# Side-chain swaps in a minibinder against phosphoglycerate mutase

The target is phosphoglycerate mutase from Rhodospirillales.

Target sequence: MILVRHGQSEFNVHFAKTRQDPGIADPSLTDEGRRQAAQAAEVVRAFDIRHVMASPFTRALQTAEIIAGALKLPVEIEPLVHEHAAFVCDIGTPASELGKRWPGWRFDHLPERWWPEAEEEHEMLSRCERFRDRMATAEFYDHTVIVSHWGFIRGLTGLRVTNGAVVRVAKQGEAELLHPLEAALS

Starting binder sequence: MSRLEWVRKTLLQLVIMVLMEGFSEELEKKVKEKYEKVKEMKKEEEAEEILKKAYKEIEEEEKQ

Folding the sequences together gives this model.
Amino acid sequence: MILVRHGQSEFNVHFAKTRQDPGIADPSLTDEGRRQAAQAAEVVRAFDIRHVMASPFTRALQTAEIIAGALKLPVEIEPLVHEHAAFVCDIGTPASELGKRWPGWRFDHLPERWWPEAEEEHEMLSRCERFRDRMATAEFYDHTVIVSHWGFIRGLTGLRVTNGAVVRVAKQGEAELLHPLEAALS
Amino acid sequence: MSRLEWVRKTLLQLVIMVLMEGFSEELEKKVKEKYEKVKEMKKEEEAEEILKKAYKEIEEEEKQ
């Protein structure tokens, strides 16, 4: 499977400067975040992608829209790959509102409040294992892109990746950073 | 939320920040240990002291 961390969001810009929670719920991508998503789309083209999954957070949906648009694929909504809930940016948009904002995308399998108020690390790691188990039997394991978040990717792979990073996870569990090839600040 | 809950949440946010920003492994361990300690605390004043220590340790590494 191929993991993509969403592009830079309004949260990431403020947090990088202040190291404090900026109080922005479900933030959108910046222009830089959109460029990062386009770069990630070019990287994943090499893998004959047949499925694109995304976390229901707006920043992940916008990243997935760019990737799936470039690949001419629909986006499947996967709540299991949501961020480790710790900041105000980890407050989601209710499923009914997502359905209005993203016409033609399917959110009817989500509860209205699909995000937790808070999440311990062991709960996030357990959620990572549930997703790993689901993917272990997926027909298109090597041809699936999953747009997710820093905390989830770290929990699943142990890797600390930048916005727009692309990580390949083999069925044997080995994780490889595909983009960027030069390490940015972790 | 209560003050104790606020301190616990703030320490969790500091653990994540330290992991994201590439601080030393020593600092990562120290801040995570403080978070785990505060989760079990019932006295707000003691928990706030631990939060202050976490901020000081982060600040000290930033000056290097």

All structures and binding effects here are predicted by computation, and none is measured in an experiment.

## Design 1: M20L and E21G

What happens when the binder's first helix takes M20L and E21G together?

Prediction: Binding is reduced. Originally, M20 rests against target W150, while E21 grazes target F15 and R19. The variant cannot be placed reliably. Leucine may fit less well, or glycine may loosen the helix, but the two effects cannot be separated. The starting sequence remains the working design.

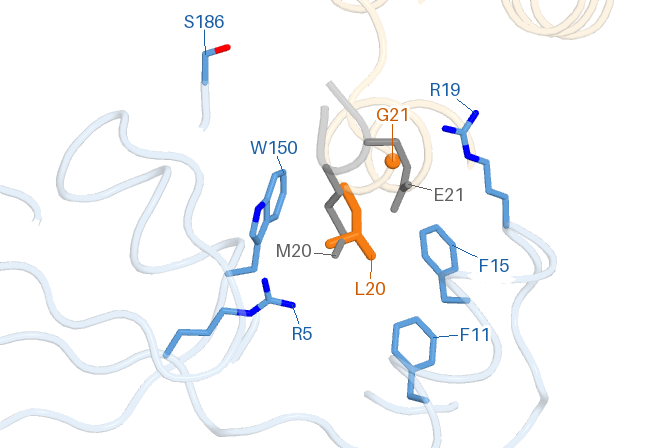
M20L and E21G near target F15, R19 and W150, with old side chains gray, new ones orange and target residues blue. Throughout, dashed lines are the polar contacts of just the one model drawn; a bond that most other predictions lack is treated as absent in the text.

## Design 2: K9L

How does K9L, earlier in the same helix, affect binding?

Prediction: Affinity is essentially unchanged. Lysine only brushes target A86, whereas leucine packs against it, as binder Q13 now does too. This extra nonpolar contact brings no clear benefit, and K9 stays.

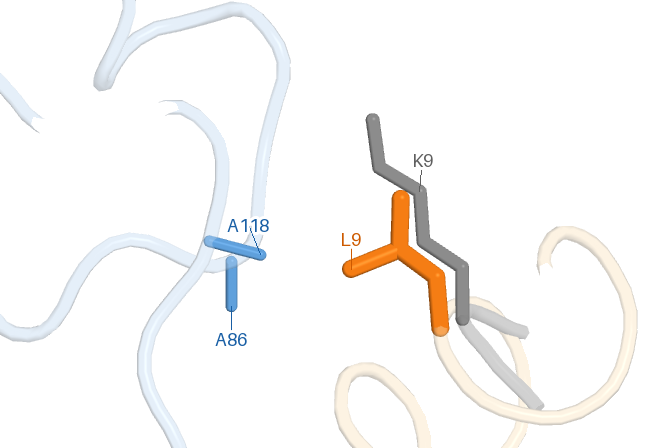
K9L near target A86 and A118.

## Design 3: F23D

What does F23D do in the loop after the binder's first helix?

Prediction: Binding stays about the same. F23 lies against target R19. Aspartate could in principle pair with that arginine, but the variant's pose is too uncertain to tell. F23 is retained.

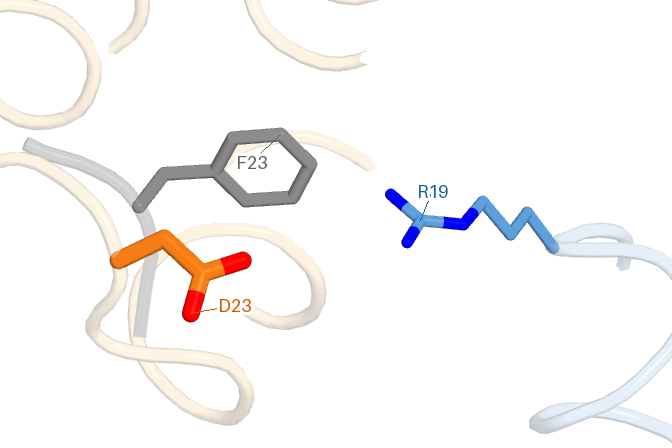
F23D beside target R19.

## Design 4: E21A

What follows from shortening the binder's glutamate with E21A?

Prediction: Affinity holds steady. Glutamate's light contact with target F15 and R19 becomes a light contact with R19 alone, suggesting that the acid contributes little. The swap is not kept.

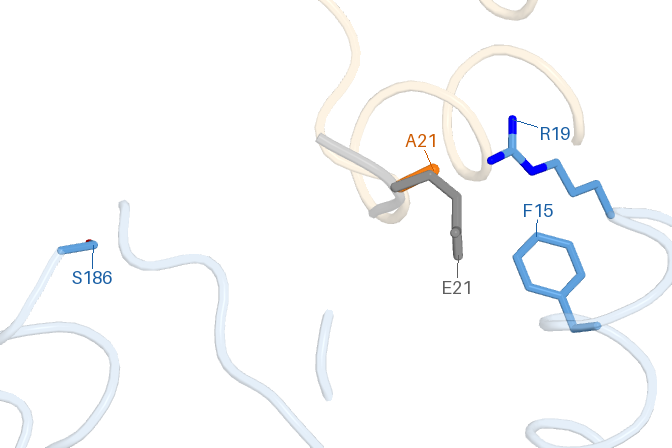
E21A near target F15 and R19.

## Design 5: M20Y

How does the binder fare with an aromatic ring from M20Y?

Prediction: Binding is about unchanged. Methionine packs against target W150, while tyrosine also reaches target F15 and R5 and hydrogen-bonds to R5.

Elsewhere, binder Q13 and Y35 gain packing against target A86 and E120, respectively. However, binder I16 loses target W150, and binder E36 approaches the like-charged target E120. These changes may cancel out, and M20 stays.

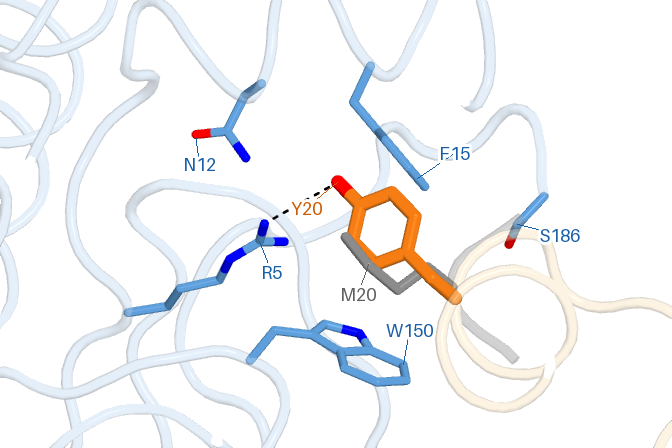
M20Y among target R5, F15 and W150.

## Design 6: Q13L

What is the effect of making a first-helix position nonpolar with Q13L?

Prediction: Affinity decreases. Binder Q13 hydrogen-bonds to target D21 and the backbone of target A86, and packs against target F87. No dependable pose emerges for leucine, but its side chain can form neither bond, a likely reason for the decline. Q13 stays.

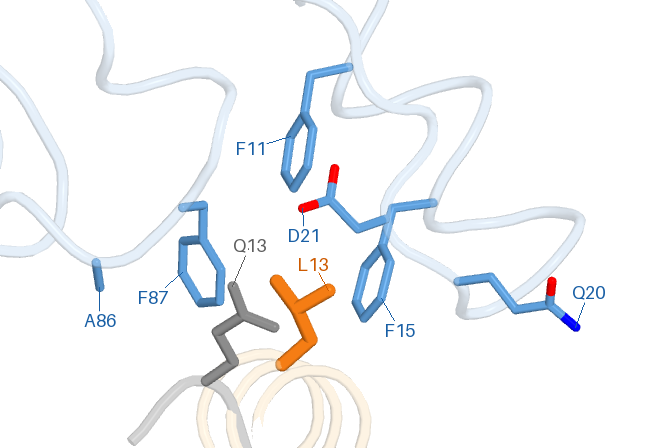
Q13L near target D21, A86 and F87.

## Design 7: L12F

What comes of enlarging the neighbouring binder residue with L12F?

Prediction: Binding shows no clear change. Leucine sits against target A86. The variant's placement is uncertain, so what the ring touches is unknown. The working design keeps L12.

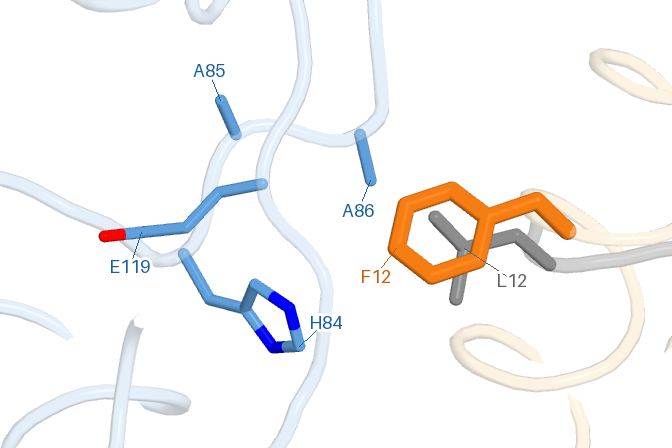
L12F near target A85, A86 and E119.

## Design 8: L19F and E21K

How do L19F and E21K act together, late in the binder's first helix?

Prediction: Binding is reduced. L19 packs against target W150, and its backbone hydrogen-bonds to target R160. E21 skims target F15 and R19. The variant has no reliable pose. The ring may crowd its site, or lysine may be repelled by target R19, but neither swap is isolated. Both are dropped.

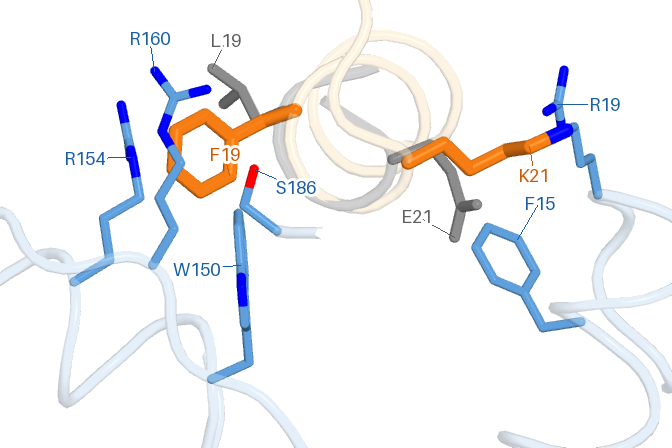
L19F and E21K laid onto the earlier design's pose, near target F15, R19, W150 and R160.

## Design 9: L19D

What happens when L19D puts an acid in the binder's first helix?

Prediction: Affinity increases. Like leucine, aspartate packs against target W150 and takes a backbone hydrogen bond from target R160. It also forms salt bridges with target R154 and R160. The gain probably comes from matching two positive charges that leucine's side chain leaves unpaired. This becomes the working design.

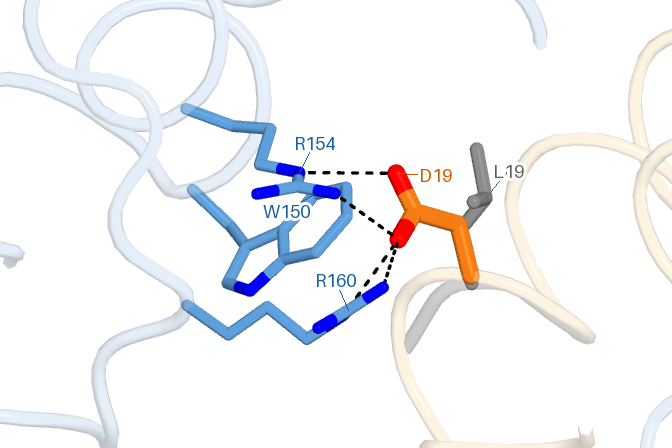
L19D beside target W150, R154 and R160.

## Design 10: I16Y and D19M

What is the result of combining I16Y and D19M in that helix?

Prediction: Binding is reduced. In the working design, I16 nestles against target H84 and F87, and D19 pairs with target R154 and R160. The new contacts are uncertain. Methionine cannot make salt bridges, which could suffice to explain the decline, so tyrosine's own effect is unknown. Neither swap is kept.

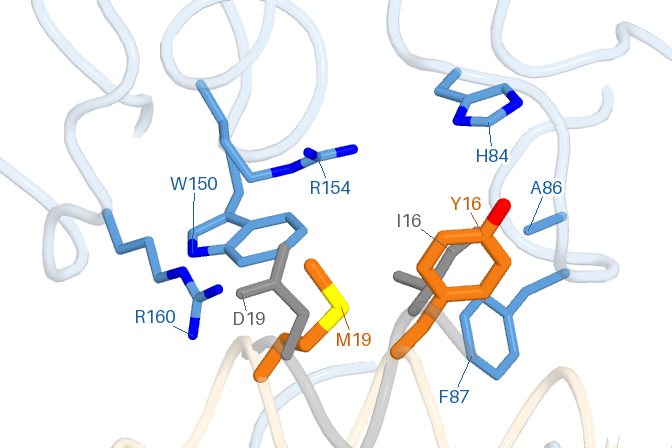
I16Y and D19M near target H84, F87, W150, R154 and R160.

## Design 11: Q13E

How does the binder respond when Q13E turns an amide into an acid?

Prediction: Affinity decreases sharply. Glutamine's amide can donate hydrogen bonds to target D21 and the backbone of target A86. Glutamate is similar in shape, but lacks that donor and would bring negative charge near D21. This explanation is an inference, since the variant has no trustworthy pose. Q13 remains.

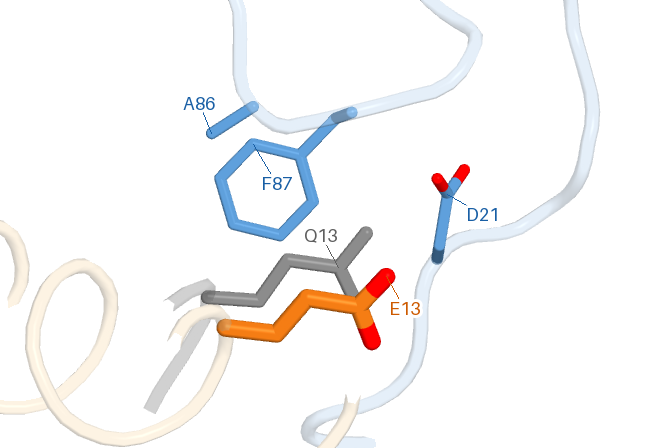
Q13E near target D21, A86 and F87.

## Design 12: D19E

What does lengthening the binder's acid with D19E do?

Prediction: Affinity decreases. Glutamate keeps the packing against target W150 and the salt bridge to target R154. At target R160, however, it only packs, losing both the salt bridge and the backbone hydrogen bond. Binder I16 also loses target H84. Reach appears to matter as well as charge, and the shorter D19 stays.

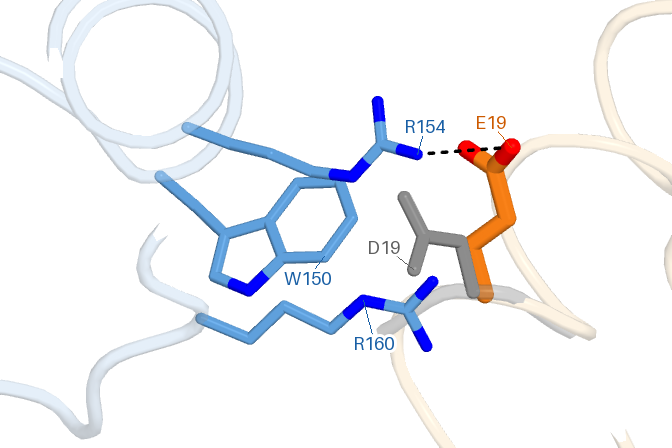
D19E beside target W150, R154 and R160.

## Design 13: E21F

How does E21F, at the end of the binder's first helix, affect binding?

Prediction: Binding is improved. Glutamate hardly reaches target R19, whereas phenylalanine packs against target F15, A16 and R19. Because alanine makes no clear difference here, the benefit likely comes from the ring covering this patch rather than from removing the charge. F21 joins the working design.

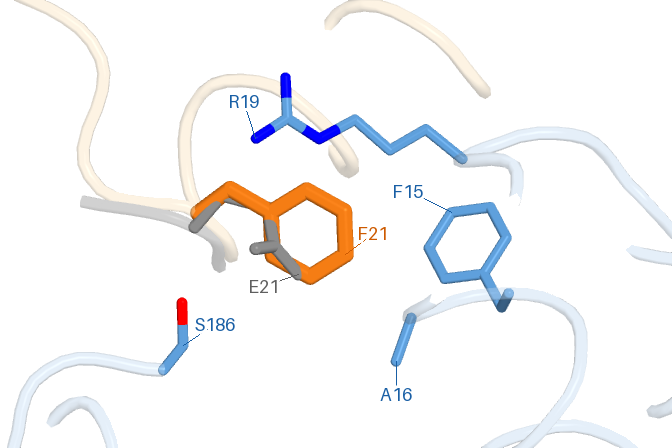
E21F near target F15, A16 and R19.

## Design 14: L12I and M20Y

What happens when the working design takes L12I and M20Y together?

Prediction: Affinity increases. Leucine's packing against target A86 gives way to isoleucine's faint contact with target A86 and E119. Tyrosine keeps methionine's contacts with target F15 and W150, and adds packing and a hydrogen bond to target R5. Binder E28 loses its salt bridge to target R160.

Tyrosine's added contacts are suggestive, but M20Y alone is neutral in the starting binder and L12I is never tried alone, so the credit belongs to the pair. Both are carried forward.

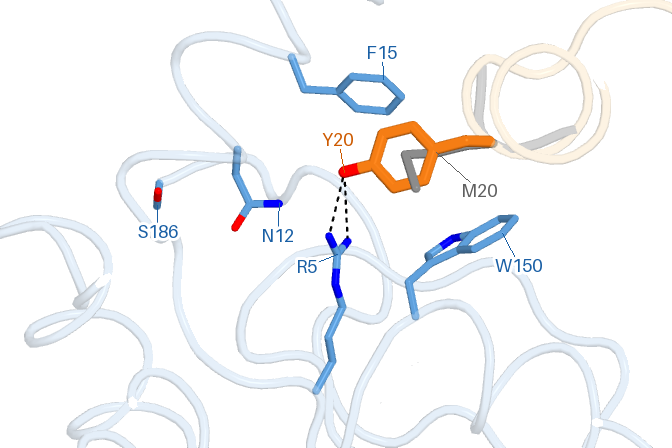
M20Y among target R5, F15 and W150.

## Design 15: Q13F

What is the effect of placing a ring in the binder with Q13F?

Prediction: Binding is greatly reduced. Phenylalanine cannot reproduce glutamine's hydrogen bonds to target D21 and the backbone of target A86. It may also be too bulky beside target F87, although no reliable pose confirms this. As with leucine and glutamate, the missing amide is the likely problem. Q13 is retained.

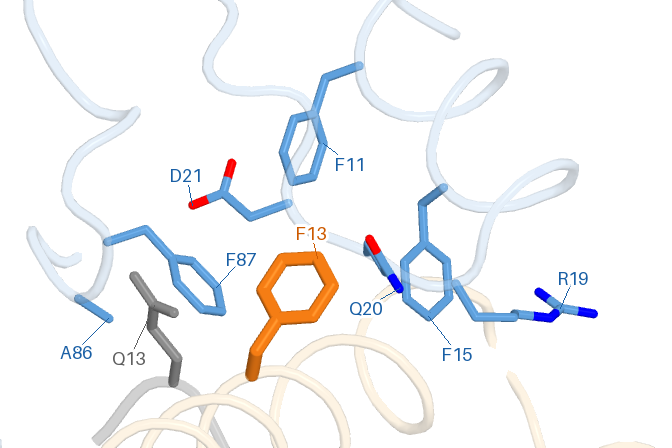
Q13F near target F15, D21, A86 and F87.

## Design 16: I12R

What follows when I12R gives the binder a long, positive side chain?

Prediction: Affinity increases. Isoleucine merely grazes target A86 and E119. Arginine packs against A86 and hydrogen-bonds to the backbone of target A85 and E119. Its length and donor groups probably let it use backbone oxygens that leucine, isoleucine and phenylalanine side chains cannot bond to. R12 enters the working design.

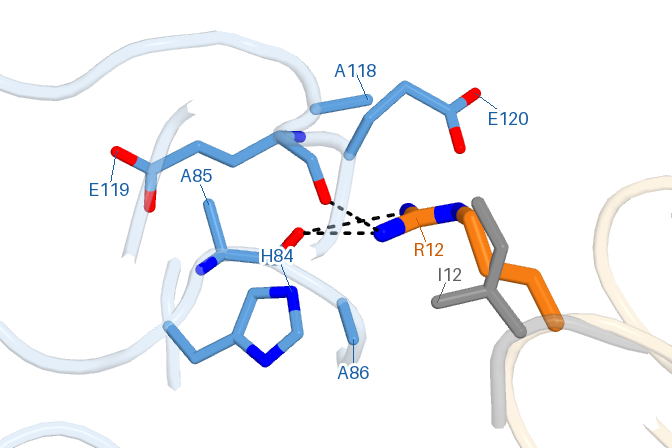
I12R near target A85, A86 and E119.

## Design 17: K9R

How does the binder fare when K9R exchanges one positive residue for another?

Prediction: Binding is effectively unchanged. Lysine's slight contact with target A86 is replaced by equally slight contacts with target D21 and V88, with no salt bridge. Together with the leucine result, this suggests a tolerant position at the rim. K9 stays.

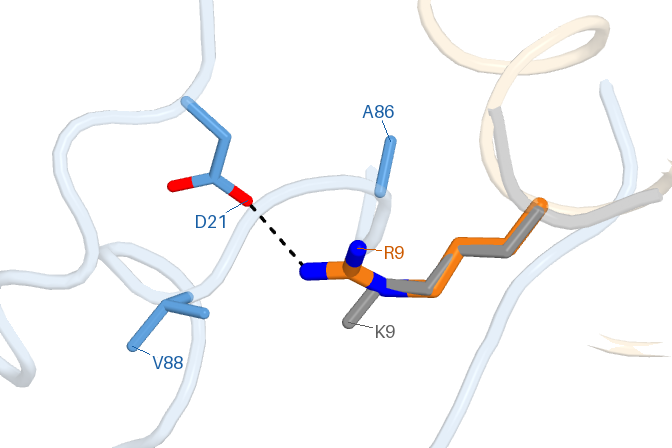
K9R near target D21, A86 and V88.

## Design 18: W6R

What does W6R do near the start of the binder's first helix?

Prediction: Affinity stays about level. Neither side chain makes a lasting contact with the target, which probably explains why such different chemistry matters so little. W6 is kept.

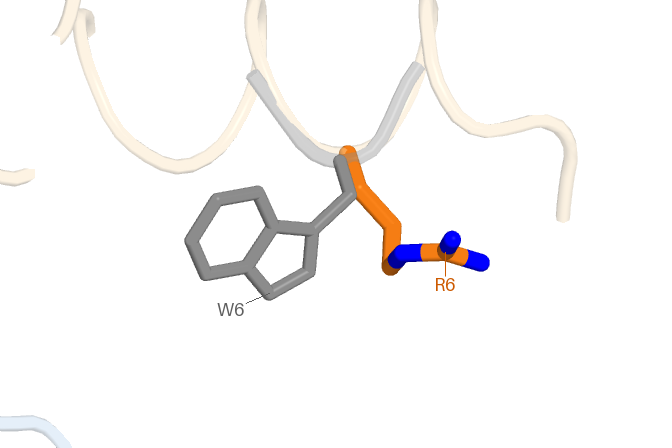
W6R, with no target residue close enough to be drawn.

## The resulting binder

Design 16 is the best overall, carrying L12R, L19D, M20Y and E21F relative to the start. Its predicted binding is greatly improved, and its interface is modelled with confidence.

Final binder sequence: MSRLEWVRKTLRQLVIMVDYFGFSEELEKKVKEKYEKVKEMKKEEEAEEILKKAYKEIEEEEKQ

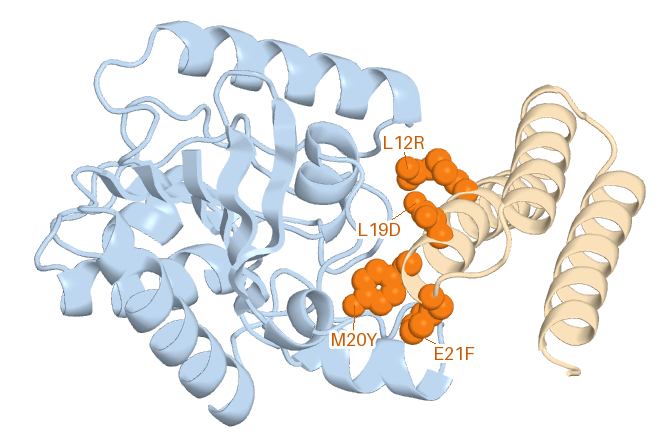
The whole final complex, with the target pale blue, the binder pale orange and side chains that differ from the start as orange spheres.

## What this target wants from a binder

The predictions favor a first helix with well-placed polar groups. Binder position 13 wants glutamine, bonding to target D21 and the A86 backbone. Position 19 wants a short acid that engages both target R154 and R160. Position 12 does best with arginine, which reaches the backbone of target A85 and E119.

They also favor aromatic packing nearby. Phenylalanine at binder position 21 covers target F15, A16 and R19. Tyrosine at position 20 spans target R5, F15 and W150, though its benefit appears only as part of a paired swap.

Other contacts persist without being tested singly. Binder I16 packs against target H84 and F87, and binder M17 against target F15 and R19. Binder Y35 hydrogen-bonds to target E120, while binder K32, K39 and E62 form salt bridges with target E121, E120 and R19, respectively.

The swaps tried at binder positions 6, 9 and 23 offer no clear predicted gain. The predictions argue against lengthening or removing the acid at position 19 and, most strongly, against replacing Q13 with an acid or a nonpolar side chain.